Student: How does a nanobody grip a largely helical surface where leucine, alanine and proline offer no side-chain hydrogen bonds, yet charged residues lie close by? That is the problem at this site on a Nocardia cyclase.

The target sequence is: MTTIVHIDDTVRDYDTWKPAFDGLEQYFAEAGARNCRVARFTHNPNRVLVELDFGTVAEAEAFRDGLRKLIDLPATQILLVSHEVSILELVDDRRLTVRASS

The starting nanobody is: EVQLVESGGGVVQPGGSLRLSCAASGFTIRNLFLYWYRQAAGIERELIASITPNGVTLYVDSVKGRFTISRDNSENTMYLQMNSLRAEDTGLYYCTAEDVSLLPTDAPPRRYWGQGTLVTVSS

The two are predicted to dock like this:
């Protein structure tokens, strides 16, 4: 079972946000995150999506609570325009390849 | 004893520079979020600069480009370099260190405050 914490943030300045975010890598790992993916919208490069994979819903919810402490910091409020968090269940994850004909 | 002690305040003419220091004792700043606030007479204390544990700096618009926050974890001290000072920069400057766990915990965050150092910009 994989539970995903899906973070949809708009930030004031991506080039400031990204190094601050990268400094949290050890925190994410210690909280139980197994993967981290970061993407930015092609038509709004200050809007970012972050997805973190956890083994259980309980771990994902605990991470979300810890993340709220970070979001509430004065420094974060300078960077952040909006913040949305969702917890998702991964239901399908398939590698697509072109099948060779015999 | 836990304390933060600011120093480096004084009187300076417009366009001048000052460097504020904030020395911590009784705890280490290494993993803490650090801030500078200022308070003009009759006004609420305002956040002006911050620096993360990994060194990322943030500024409010009114000081951006003129002020630089930094930290020296080995000296347990943070700094505020203030350049191109203006009359509106006059006020009492406070350093702050915030000890917040980013991991799941019930422990409340701790925030330490200095007593302030006065900066006066006058012709």

Tutor: It has to fit the nonpolar surface without burying unpaired charges. Every gain, loss or tie we discuss is a computed estimate, as is every structure. Each step is compared with the reference, the best design so far. Numbering runs sequentially along each chain, without an antibody scheme.

Student: What does V56->F do in the binder's CDR2?

Tutor: Predicted affinity falls sharply. Valine rests against target P19 and A20, whereas the phenylalanine variant cannot be placed reliably. The ring is probably too bulky so near that helix.

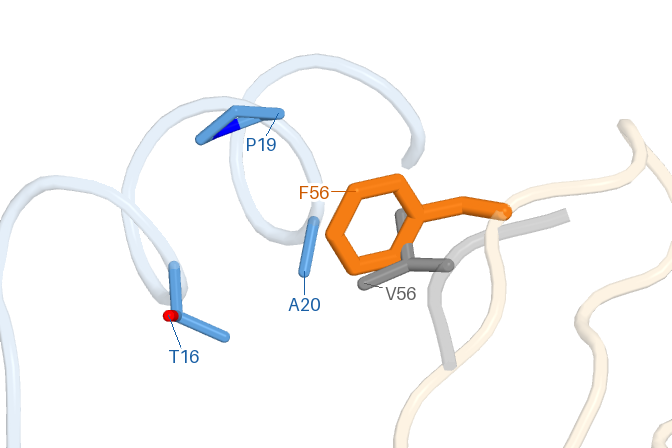
V56->F beside target T16, P19 and A20, with the old side chain gray, the new one orange and target residues blue. Throughout, dashed lines are the polar contacts of just the one model drawn; some don't hold up in repeat predictions, and the text doesn't count them.

Student: And F33->Y in CDR1?

Tutor: It ranks higher and becomes the reference. Phenylalanine contacts target L73; tyrosine keeps that contact and adds A75. The slightly longer aromatic side chain seems to cover this patch better.

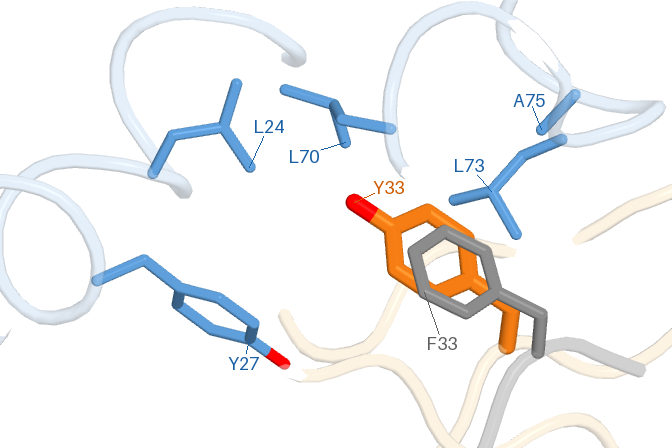
F33->Y with target L24, Y27, L70, L73 and A75.

Student: What about Y35->L nearby?

Tutor: That ranks far lower. Tyrosine lies against target P74 and A75, but leucine reaches only A75, and binder Y33 and L58 lose their hold on that alanine. Aromatic rings stack well on proline, so Y35 may help seat its neighbours.

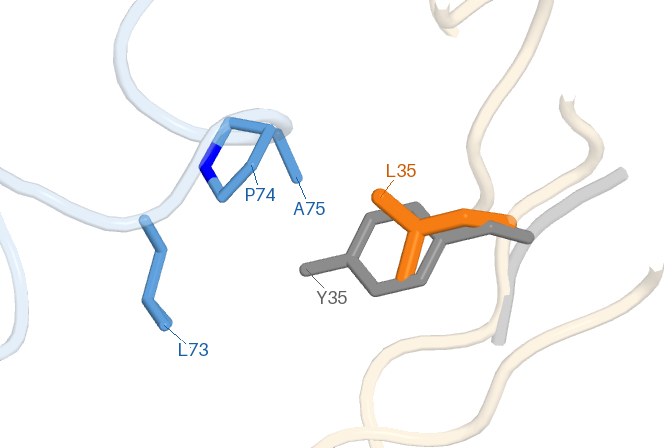
Y35->L with target L73, P74 and A75.

Student: How does L58->M fare in CDR2?

Tutor: The ranking is about the same, so leucine stays. Methionine retains target A75, I78 and L79 and also reaches T16. Either flexible, nonpolar side chain appears to suit this greasy patch.

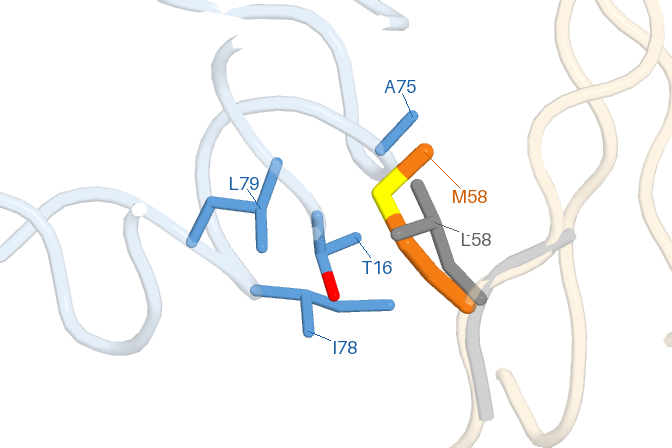
L58->M with target T16, A75, I78 and L79.

Student: What happens with Y35->F?

Tutor: Predicted affinity falls steeply. Where tyrosine meets target P74 and A75, phenylalanine leaves no dependable model of the complex. Only the hydroxyl is removed, which suggests that it matters, though no hydrogen-bond partner is evident.

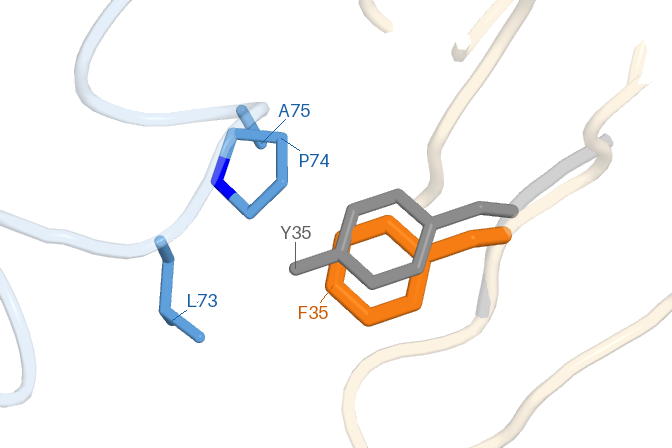
Y35->F with target L73, P74 and A75.

Student: And A107->M in CDR3?

Tutor: It ranks level with the reference and is not kept. Alanine grazes target K69, while methionine makes a backbone hydrogen bond to it. Binder L103 gains contact with K69, but binder L102 loses target Y27, so the shifts may cancel.

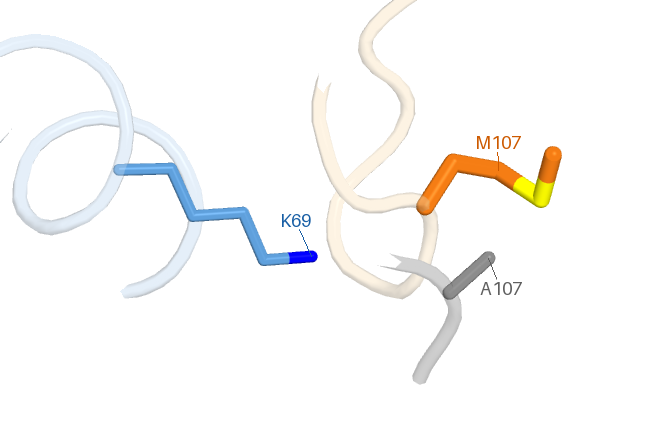
A107->M with target K69.

Student: Suppose a step combines Y35->F with T105->E in CDR3?

Tutor: The pair ranks far lower. In the reference, Y35 touches target P74 and A75, and T105 has a backbone hydrogen bond to target K69; the variant's placement is too uncertain to compare. Y35->F alone does similar damage, so the glutamate's effect is unknown.

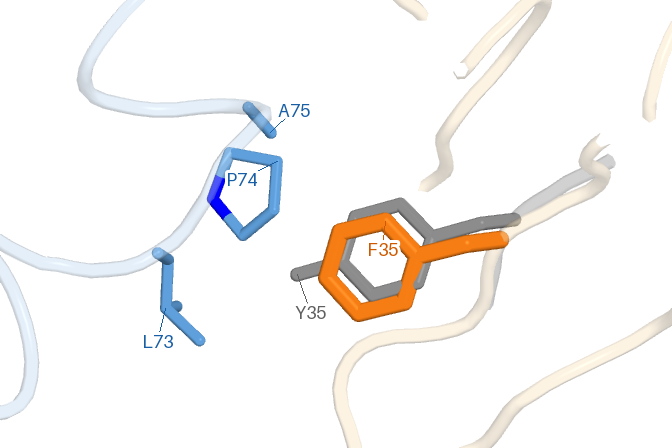
Y35->F, one edit of the pair, with target L73, P74 and A75.

Student: What does L102->D do in CDR3?

Tutor: Predicted affinity holds roughly steady, and leucine stays. It contacts target Y27 and F28, whereas aspartate finds no lasting partner. Binder P104 picks up target Y27, perhaps compensating.

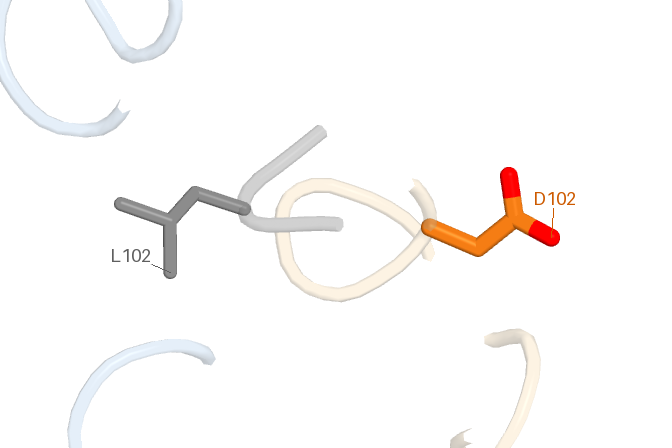
L102->D, with the old binder laid onto the new pose and no target residue close enough to draw.

Student: What about T57->G in CDR2 with S101->D in CDR3?

Tutor: Predicted affinity rises, and both edits enter the reference. Position 57 goes from no stable contact to brushing target T16. Serine 101 skims target G66 and K69, and aspartate skims only K69. These contacts don't explain the gain. Attraction to the lysine or glycine's backbone freedom might, but neither edit is tested alone.

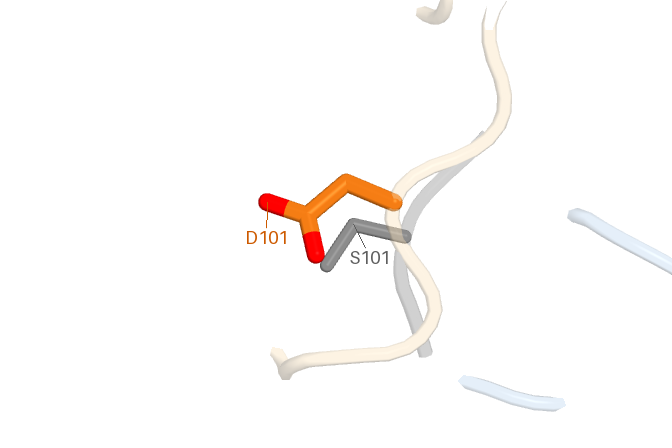
S101->D, with no target residue close enough to draw.

Student: How does Y35->L fare on this reference?

Tutor: It ranks lower here too. Tyrosine's contacts with target P74 and A75 become marginal with leucine, while binder L102 trades target L70 for F28. Leucine again seems a poor substitute for the flat ring.

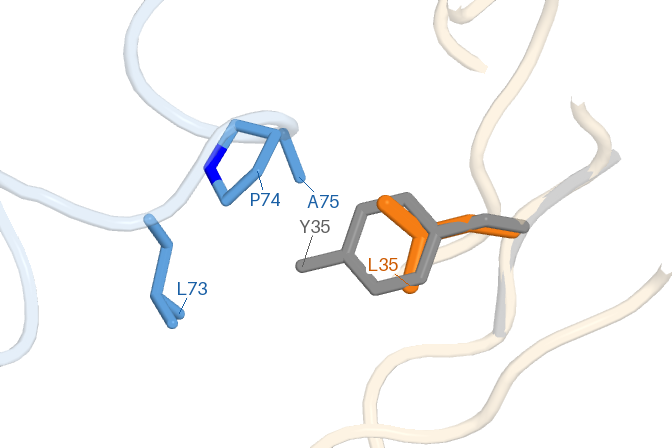
Y35->L beside target L73, P74 and A75.

Student: And Y33->N together with L103->A in CDR3?

Tutor: Predicted affinity falls. Tyrosine covers target L73 and A75, but asparagine hardly reaches L73. Position 103 exchanges contact with target A31 for a backbone hydrogen bond to K69. Binder V100 moves from target L73 to Y27, binder D101 forms a salt bridge with K69, and binder L102 gains target F28. This step alone cannot apportion the loss.

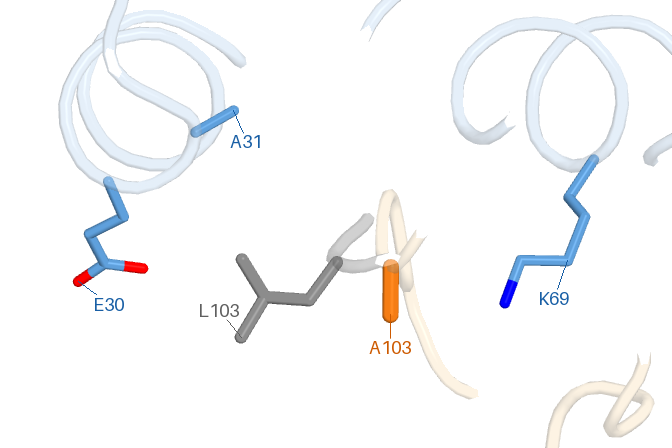
L103->A, one edit of the pair, with target E30, A31 and K69.

Student: What does Y33->N do alone?

Tutor: It ranks far lower. Asparagine gives up target A75 and nearly all contact with L73, and binder Y35 loses target P74. A small polar side chain probably leaves this nonpolar patch poorly covered.

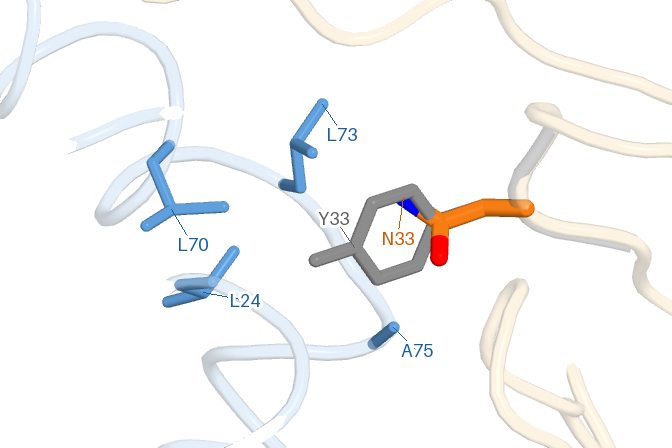
Y33->N with target L24, L70, L73 and A75.

Student: And L103->A alone?

Tutor: Predicted affinity is essentially unchanged, so the reference stands. Contact with target A31 again gives way to a backbone bond with K69, binder V100 switches from target L73 to Y27, and binder D101 pairs with K69. This points to Y33->N as the source of the pair's loss.

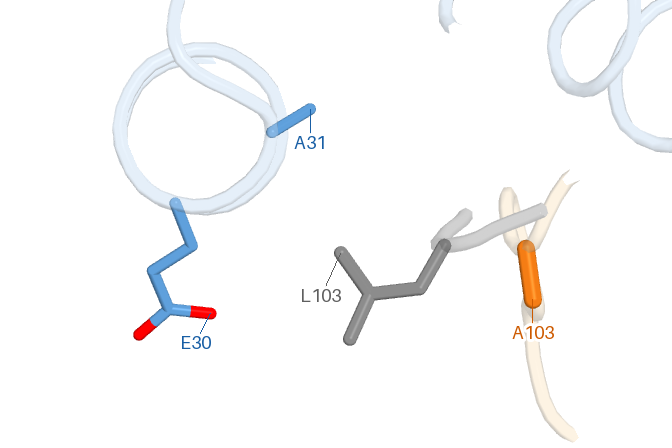
L103->A with target E30 and A31.

Student: What about N31->Y in CDR1?

Tutor: It roughly ties and is left out. Neither side chain keeps contact with the target, so the added ring apparently has nothing to grip.

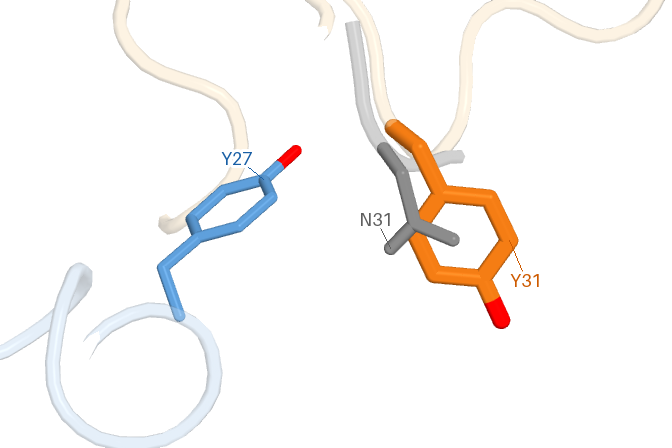
N31->Y with target Y27.

Student: How does T105->I compare?

Tutor: The ranking hardly moves, and threonine stays. Isoleucine loses the side-chain hydrogen bond to target K69 but preserves the backbone one. That hydroxyl bond may be worth little in competition with water.

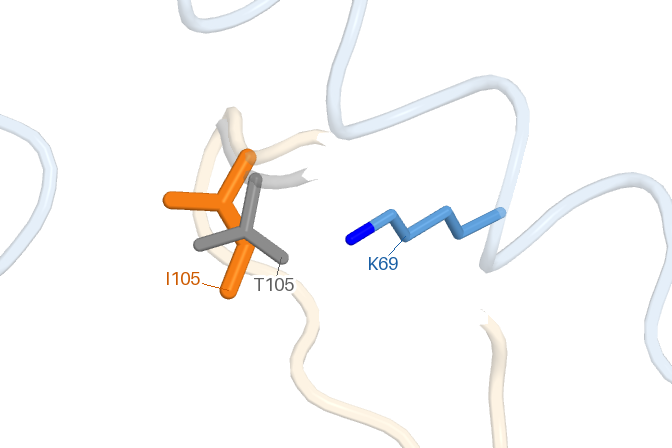
T105->I with target K69.

Student: And P104->D next door?

Tutor: Predicted affinity rises, making this the reference. Proline leans on target A62; aspartate instead makes a backbone hydrogen bond to K69. Binder L103 gains target E30, and binder T105 gains target D65. Removing proline's constraint may let the loop settle, and negative charge may suit the lysine, though D104 shows no salt bridge.

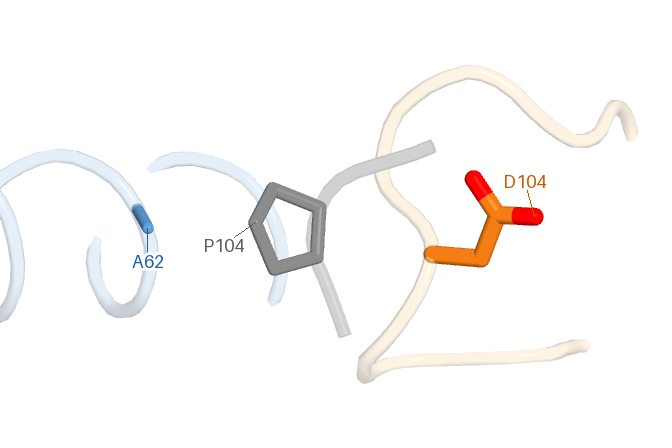
P104->D with target A62.

Student: What happens with Y59->I in CDR2 plus L102->H?

Tutor: That variant ranks far lower. Position 59 only brushes target I78 either way, but histidine abandons leucine's contacts with target Y27, K69 and L70. Binder E98 and V100 lose target L73, and V100 also loses K69. New contacts from binder V60 to target I78, and binder L103 to target K69 and L70, apparently don't compensate. A disturbed CDR3 is plausible, but L102->D is neutral on an earlier reference, and neither edit here is isolated.

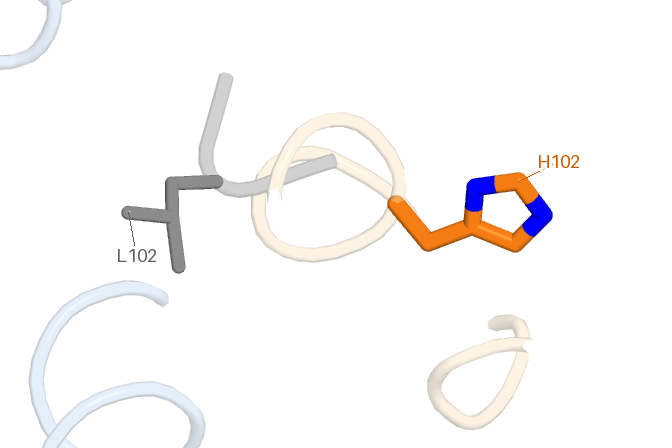
L102->H, with the old binder laid onto the new pose and no target residue close enough to draw.

Student: Which design ranks highest overall?

Tutor: The one carrying F33->Y, T57->G, S101->D and P104->D. It ranks far higher than the start, with a confidently predicted interface.

Its sequence is: EVQLVESGGGVVQPGGSLRLSCAASGFTIRNLYLYWYRQAAGIERELIASITPNGVGLYVDSVKGRFTISRDNSENTMYLQMNSLRAEDTGLYYCTAEDVDLLDTDAPPRRYWGQGTLVTVSS

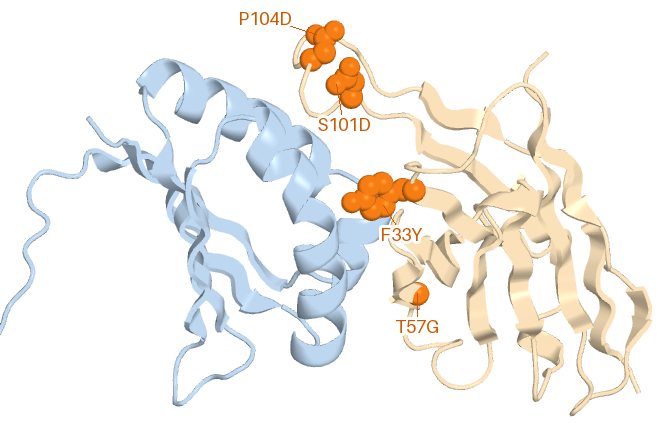
The whole final complex, with the target pale blue, the binder pale orange and side chains that differ from the start as orange spheres.

Student: So what does this target want from a binder?

Tutor: The predictions favor tyrosines at binder positions 33 and 35, covering target L73, P74 and A75. They favor compact valine at 56 against target P19 and A20, and leucine or methionine at 58 against target A75, I78 and L79. Binder L47 and N54 also contact the target, but their alternatives are untested.

In CDR3, they favor a loop that makes backbone hydrogen bonds to target K69, with aspartate over proline at 104. Aspartate at 101 is supported only together with glycine at 57. Binder L102 and L103 cover the area around target Y27, though each tolerates a single replacement, as do positions 31, 105 and 107.

They argue against phenylalanine at 56, asparagine at 33, leucine or even phenylalanine at 35, and the combination of isoleucine at 59 with histidine at 102.